Editing a minibinder against a Bacteroidales TROVE domain protein

The target was a TROVE domain-containing protein from Bacteroidales, possibly one domain of a longer chain.

Target sequence: MKNFGSTVSFTRERNADIMRVFRQKLAESQSIRMDDICRQVADSPSSRFWVSAERAAVVISAMEAGRALPCLTKMKQEMFNEIFKRYKQLRLIHPEESLLNLVAVIVNQPAPKFYFTPRTVREFVRRIRKGWYDRAQHSKPNLQNPADSPKNPYGPQ

The binder was a helical miniprotein of 89 residues.

Starting binder sequence: MLSKEELREIAVNHAKQLALAFLEAESYEEANERFYEKMEDLDRFLRKNFPGDEEKIRQFFSLAFEMKRRFLKGDDDLEGFFERFKEIV

Folding the sequences together gives this model.
Amino acid sequence: MKNFGSTVSFTRERNADIMRVFRQKLAESQSIRMDDICRQVADSPSSRFWVSAERAAVVISAMEAGRALPCLTKMKQEMFNEIFKRYKQLRLIHPEESLLNLVAVIVNQPAPKFYFTPRTVREFVRRIRKGWYDRAQHSKPNLQNPADSPKNPYGPQ
Amino acid sequence: MLSKEELREIAVNHAKQLALAFLEAESYEEANERFYEKMEDLDRFLRKNFPGDEEKIRQFFSLAFEMKRRFLKGDDDLEGFFERFKEIV
């Protein structure tokens, strides 16, 4: 069983990677079309494969044994096909190494894409930013409401 | 003297700069500060090009704050706002 701290760190690092690329694509764009920017993010290289080594090891083990893997989305299938390709190459170099250890190395390598749909990327970006604003509101609620700022010159009319 | 089409393009650019205040920032405090800086730019543009038209100016500010409120709730459909900014011109 994975400890709670590993799950939180994984999510934080993934979100940071998504936002890094999102800001990069936003800065390169002359038009703010969220669907287009999120599509560009989805097509961009990611800092790693955003899947746990343990889950990837289960899938790679099944693929090596020739077993079918039900219920994988097209994007997940593409991701595991790339991981499996790298696994076969790395196994040739390290024939005695455990499957889990080899997969752990691979999932921490740069990936060719995030393997999220553009819609999923957009949902991540929206959720990440809403989380930032909700935390700020709980810490400093007067800063998020213009009607609560007596120095706001552009308040509602 | 700017044509209506030129004014519409500039108004859309102001709307984009307001949206970028939230999209580029790394915190609410930064986003909010940048938003009000861009509101000052918008105010100057409106007073220069629509002097004395207080209803039009009010419509622009009302729309800008509507965009901010929806963005704070996670709504990021900005294309509709850009068209609405253009239509006020």
């Amino acid at each position: 069983m994975k400890n709670f701290g590993s799950t939180v760190s994984f999510t934080r690092e993934r979100n940071a990677d998504i936002m890094r690329v999102f800001r990069q694509k936003l800065a390169e764009s002359q038009s703010i079309r969220m669907d287009d920017i999120c599509r560009q993010v989805a097509d961009s290289p990611s800092s790693r494969f955003w899947v746990s080594a343990e889950r990837a090891a289960v899938v790679i083990s099944a693929m090596e044994a020739g077993r079918a893997l039900p219920c994988l989305t097209k994007m997940k299938q593409e991701m595991f096909n790339e991981i499996f390709k790298r696994y076969k190459q790395l196994r040739l170099i390290h024939p005695e190494e455990s499957l889990l250890n080899l997969v752990a190395v691979i999932v921490n390598q740069p990936a060719p894409k995030f393997y999220f749909t553009p819609r999923t990327v957009r949902e991540f970006v929206r959720r990440i930013r809403k989380g930032w604003y909700d935390r700020a509101q709980h810490s400093k609620p007067n800063l998020q409401n213009p009607a609560d700022s007596p120095k706001n010159p552009y308040g509602p009319q | 003297m700017l044509s209506k089409e030129e004014l519409r393009e500039i108004a859309v650019n102001h709307a984009k700069q307001l949206a970028l205040a939230f999209l580029e920032a790394e915190s609410y405090e930064e986003a909010n500060e940048r938003f009000y800086e861009k509101m000052e730019d918008l105010d100057r543009f409106l007073r220069k090009n629509f002097p004395g038209d207080e209803e039009k100016i009010r419509q622009f500010f009302s729309l800008a704050f509507e965009m901010k409120r929806r963005f704070l709730k996670g709504d990021d459909d900005l294309e509709g706002f850009f068209e609405r900014f253009k239509e006020i011109v």

The site on the target comprised a helix bearing Arg23 and Leu26, the adjoining stretch through Ile32 and Met34, a helical segment from Arg122 to Lys130, and a loop around Tyr154. All structures and outcomes here were computed, and remain plausible but untested predictions. Each trial was compared with the parent sequence, the best design up to that point.

In the first trial, changing the binder's Tyr28 to Leu and Glu29 to Trp seemed to disfavor complex formation in the model. Tyr28 had rested against the target's Tyr133, Ala136 and Leu143, while Glu29 paired with its Lys140. The variant could not be placed reliably, so neither edit could be singled out, and both were dropped.

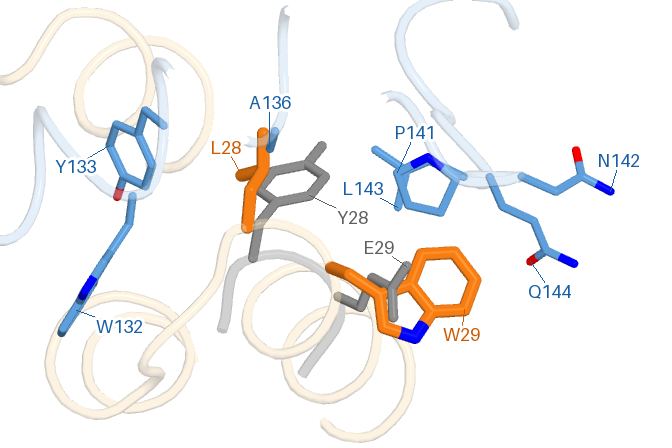
Tyr28 to Leu and Glu29 to Trp near the target's Tyr133, Ala136 and Leu143, with old side chains gray, new ones orange and target residues blue. Dashes in these pictures mark polar contacts in a single prediction; a bond that most other predictions lack is treated as absent in the text.

What Met39 to Leu did, basically, was leave predicted binding as it was. In the binder's second helix, methionine had lain against the target's Tyr154, whereas leucine made no lasting contact. That packing appeared dispensable, but the parent sequence stayed.

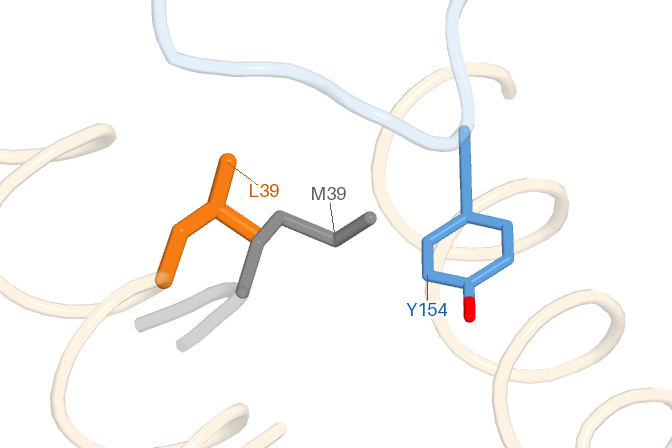
Met39 to Leu beside the target's Tyr154.

Once Glu24 was changed to Met and Arg58 to Gln, the modelled interaction was strengthened. Glu24, in the first helix, had only grazed the target's Arg23 and Leu26. Methionine packed against both and made a backbone hydrogen bond with Arg23, while position 58 stayed peripheral. A flexible, nonpolar side chain plausibly suited this patch, though the edits were never separated. Both were kept.

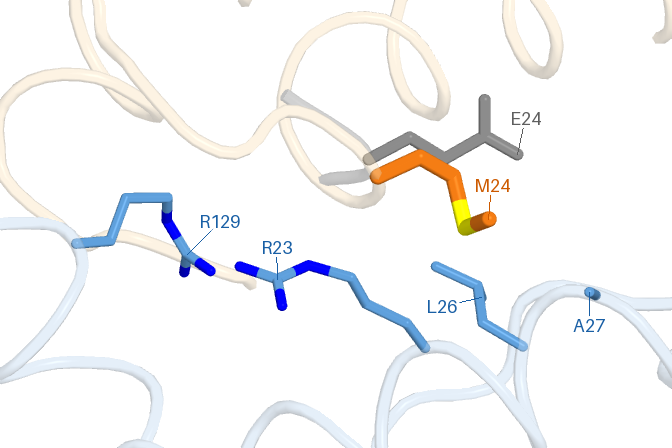
Glu24 to Met with the target's Arg23, Leu26 and Ala27.

Relative to the new parent sequence, Asp75 to Glu with Asp77 to Gln seemed to leave predicted complex formation unaffected. In this binder loop, Glu75 gained a backbone hydrogen bond with the target's Arg129, and position 77 still just brushed its Arg122. The binder's Glu79 lost its salt bridge to the target's Arg33, perhaps offsetting the gain. Neither edit was retained.

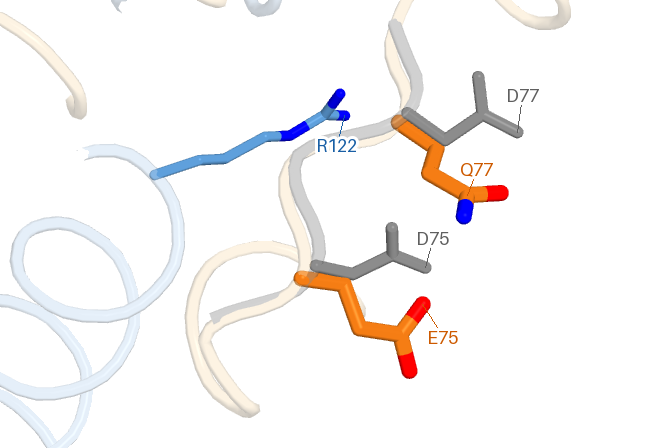
Asp75 to Glu and Asp77 to Gln, with the target's Arg122.

The effect of Lys16 to His with Glu40 to Asp was to boost predicted binding. Histidine lay against the target's Ile32, as lysine had. The shorter acid at position 40 hydrogen-bonded to the target's Tyr154, which glutamate had hardly reached, and the binder's Leu23 gained contact with Ile32. Either edit might have been responsible, and both were carried forward.

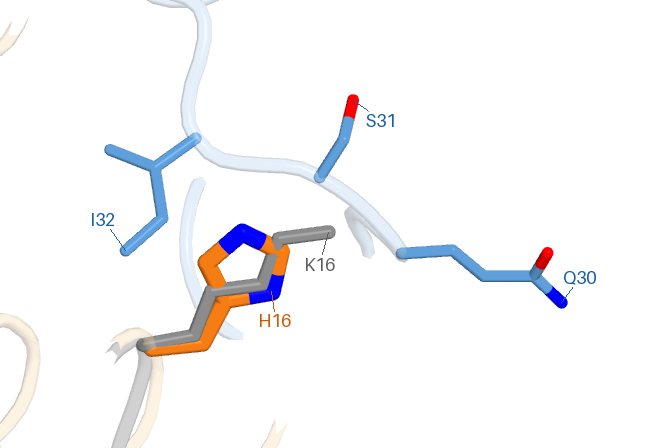
Lys16 to His beside the target's Gln30, Ser31 and Ile32.

With Phe22 changed to Leu, the computed interaction grew stronger. The first helix gave up its ring contact with the target's Tyr133, and leucine found no consistent partner. However, the binder's Leu23 and Phe71 engaged the target's Arg129, and its Glu26 paired with the target's Arg23. The smaller residue may have let its neighbors settle better, and it was kept.

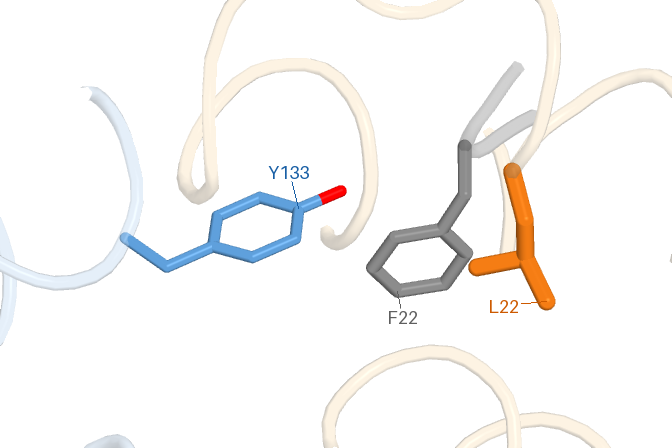
Phe22 to Leu beside the target's Tyr133.

Ala25 to Arg with Glu29 to Gly seemed to strongly disfavor complex formation in the model. Both original residues had made only glancing contacts, and the variant had no dependable placement. Arginine near the target's Arg23 could have been repelled, or glycine could have loosened the second helix. The pair was discarded.

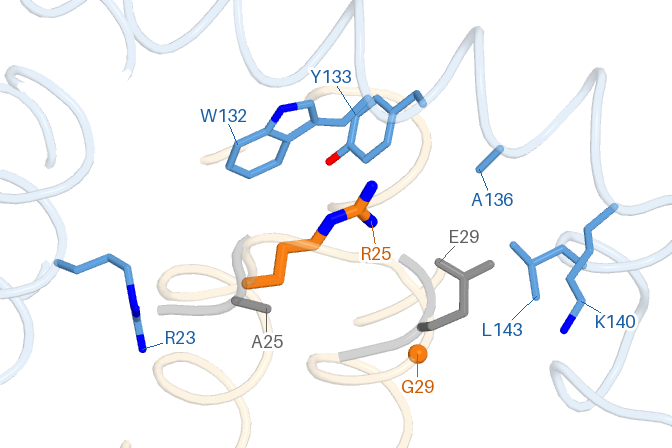
Ala25 to Arg and Glu29 to Gly near the target's Arg23, Trp132 and Lys140.

What Ala19 to Gly did was sharply reduce predicted binding. Both residues only skimmed the target's Ile32, and contacts elsewhere were both gained and lost, which explained little. Glycine favors helices much less than alanine and may have unsettled the first helix, so alanine stayed.

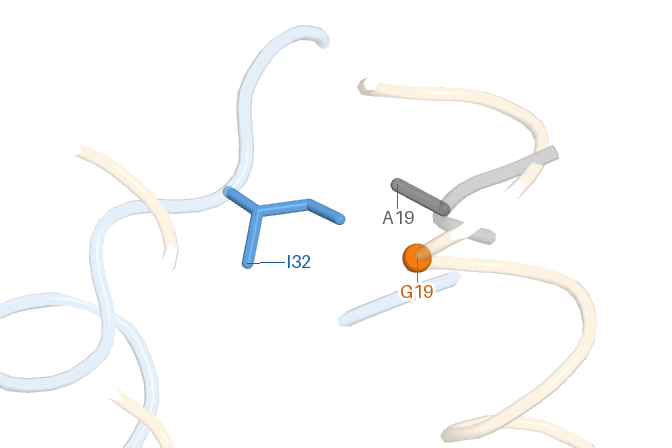
Ala19 to Gly beside the target's Ile32.

Once Phe71 became Glu and Glu79 became Lys, the modelled interaction was badly undermined. Phe71, in the third helix, had packed against the target's Arg129 and Tyr133, but glutamate scarcely met Arg129 despite its opposite charge. Lys79 gave up contact with the target's Ile32 and put positive charge near its Arg33. Lost packing and repulsion were both plausible causes, and the edits were dropped.

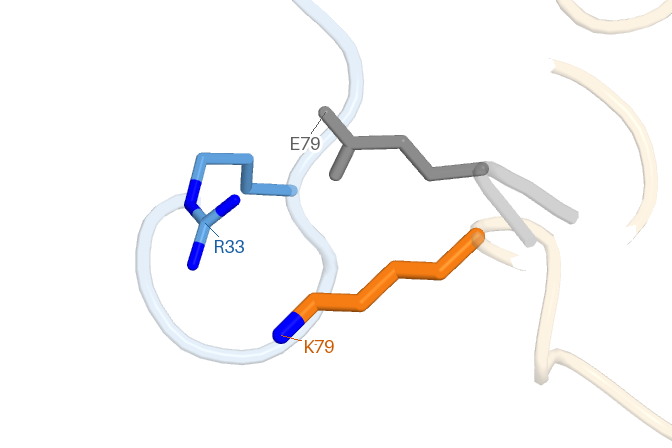
Glu79 to Lys near the target's Arg33, with the old binder laid onto the new pose.

Against the parent sequence, His16 to Tyr with Asp76 to Ile seemed to disfavor the predicted complex. Tyrosine kept contact with the target's Ile32 and added its Ser31. Isoleucine touched the target's Met34 and Val125 but could not replace the aspartate's salt bridges to Arg122 and Arg126. That loss was a likely, though unisolated, cause, and neither edit survived.

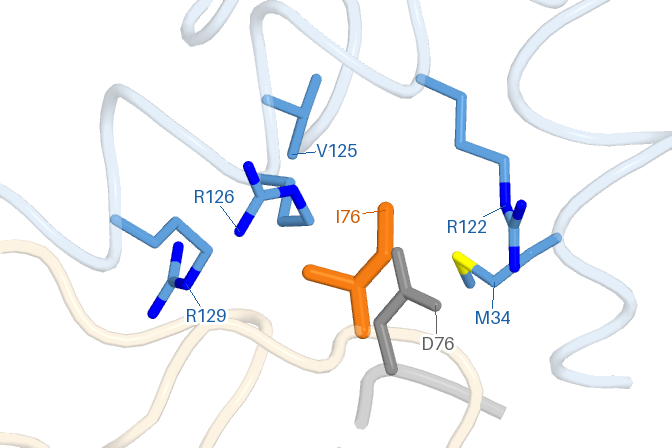
Asp76 to Ile among the target's Met34, Arg122, Val125 and Arg126.

Leu23 to Ile, basically, cut predicted binding severely. Isoleucine retained leucine's contacts with the target's Leu26, Ile32 and Met34 and even reached its Phe22. Yet the binder's Leu20 lost its packing and Met24 its backbone hydrogen bond. Branching close to the backbone may have shifted the first helix, and leucine was retained.

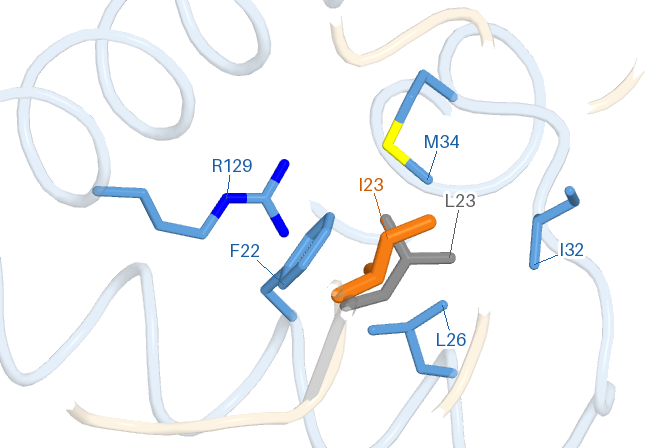
Leu23 to Ile among the target's Phe22, Leu26, Ile32 and Met34.

After Met39 was changed to Ile, the computed interaction was strengthened. Like leucine earlier, isoleucine lost the contact with the target's Tyr154, so that loss alone could not explain the gain. The binder's Tyr28 now met the target's Arg129, and Tyr36 shifted toward its Lys151, suggesting a reseated second helix. The edit was kept.

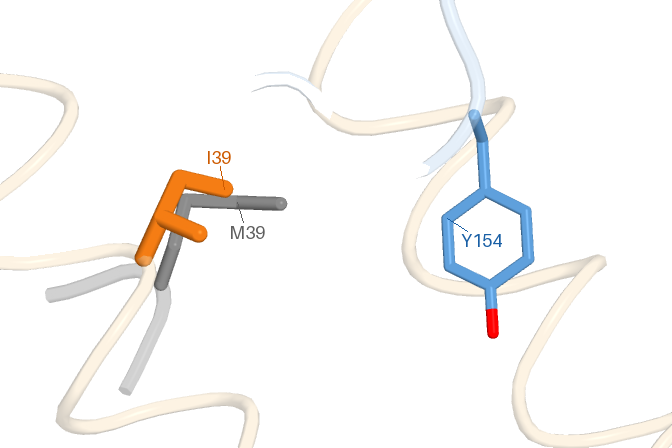
Met39 to Ile beside the target's Tyr154.

Phe61 to Tyr with Ser62 to Asn seemed, in the model, to disfavor complex formation. In the third helix, either ring lay against the target's Tyr154, and position 62 stayed unengaged. The binder's His16 and Arg69 lost their packing, for no obvious reason. Both edits were set aside.

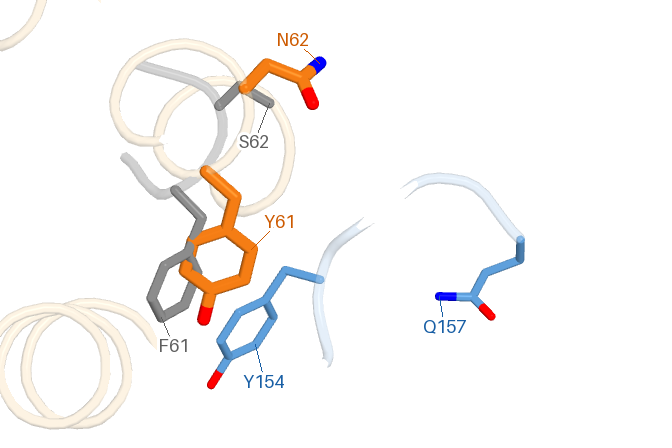
Phe61 to Tyr and Ser62 to Asn near the target's Tyr154 and Gln157.

What His16 to Asp did was greatly reduce predicted binding, leaving no trustworthy pose. Lysine, histidine and tyrosine had all packed against the target's Ile32, and a short, charged aspartate probably offered too little nonpolar surface to do so. Histidine stayed.

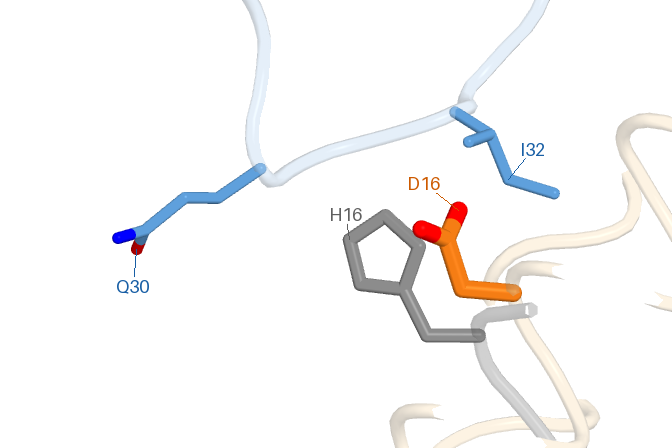
His16 to Asp near the target's Gln30 and Ile32.

Once Phe82 was changed to Met, the modelled interaction was essentially preserved. Both side chains reached from the fourth helix to the target's Ile32, suggesting that nonpolar bulk served without a ring. Other contacts shuffled with no net benefit, and the parent sequence stood.

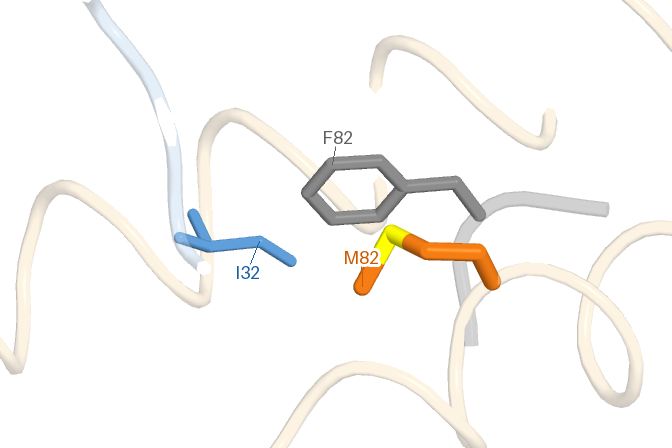
Phe82 to Met beside the target's Ile32.

Compared with the parent sequence, Tyr36 to Trp with Phe65 to Tyr seemed to disfavor the computed complex. Tyr36 had spanned the target's Ser149, Lys151 and Asn152, while tryptophan kept only Asn152. Position 65 moved from that asparagine to the target's Tyr154. The larger rings may have fitted this loop less well, and both were dropped.

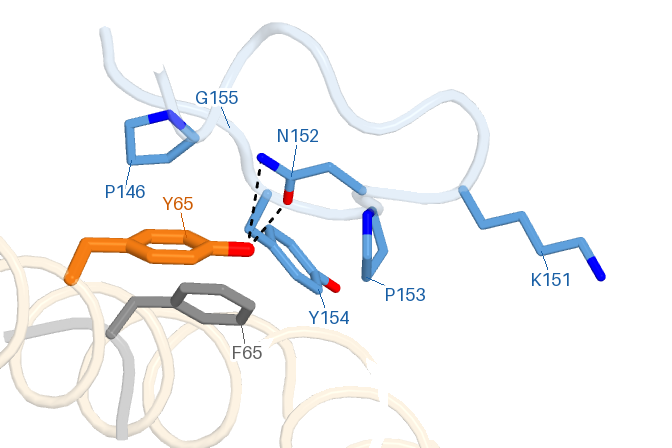
Phe65 to Tyr beside the target's loop around Asn152 and Tyr154.

Leu23 to Phe with Glu29 to Lys markedly reduced predicted binding. Phenylalanine kept leucine's partners and position 29 remained unengaged, but the binder's His16, Tyr36 and Arg69 lost contacts. Together with the isoleucine result, this hinted that shape mattered at position 23, although the charge reversal could have contributed. Neither edit was kept.

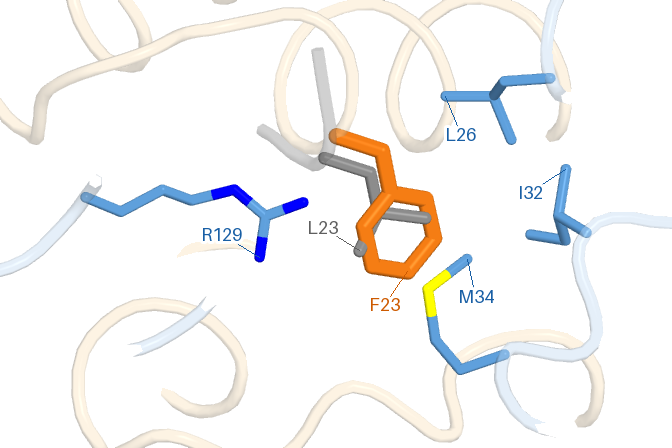
Leu23 to Phe among the target's Leu26, Ile32, Met34 and Arg129.

The best design overall carried His16, Leu22, Met24, Ile39, Asp40 and Gln58. It was predicted to bind far better than the starting design, with a confidently modelled interface.

Final binder sequence: MLSKEELREIAVNHAHQLALALLMAESYEEANERFYEKIDDLDRFLRKNFPGDEEKIQQFFSLAFEMKRRFLKGDDDLEGFFERFKEIV

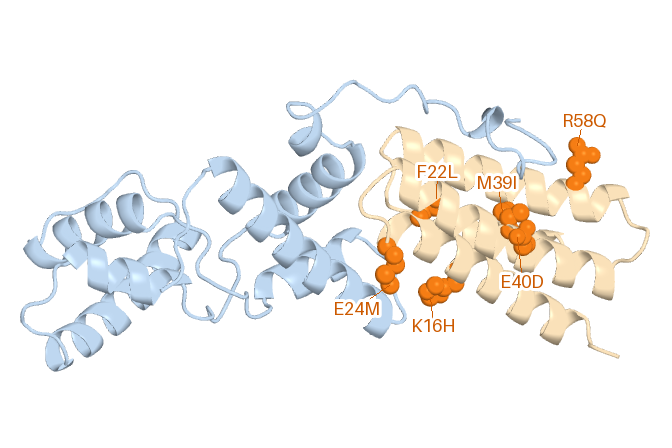
The final complex, with the target pale blue, the binder pale orange and side chains that differ from the start as orange spheres.

The predictions favored a binder that covered the target's nonpolar patch at Leu26, Ile32 and Met34, with leucine at position 23 flanked by Leu20 and Met24, histidine at 16, and phenylalanine or methionine at 82. Around this, the preferred design set acids against the target's arginines, with Glu26 and Glu30 facing Arg23, and Asp76 and Asp77 facing the Arg122 region. Its Tyr28 and Phe71 lay on the target's Arg129, while Tyr36, Phe61 and Phe65 met the target's loop around Asn152 and Tyr154. Leucine at 22 and isoleucine at 39 were favored without steady contacts of their own.

The clearest things to avoid, by these predictions, were aspartate at binder position 16, glycine at 19 and isoleucine at 23. Paired edits also cautioned, less conclusively, against removing the acid at 76, placing positive charge near the target's arginines, and replacing the binder's interface aromatics at 28, 36, 61, 65 and 71.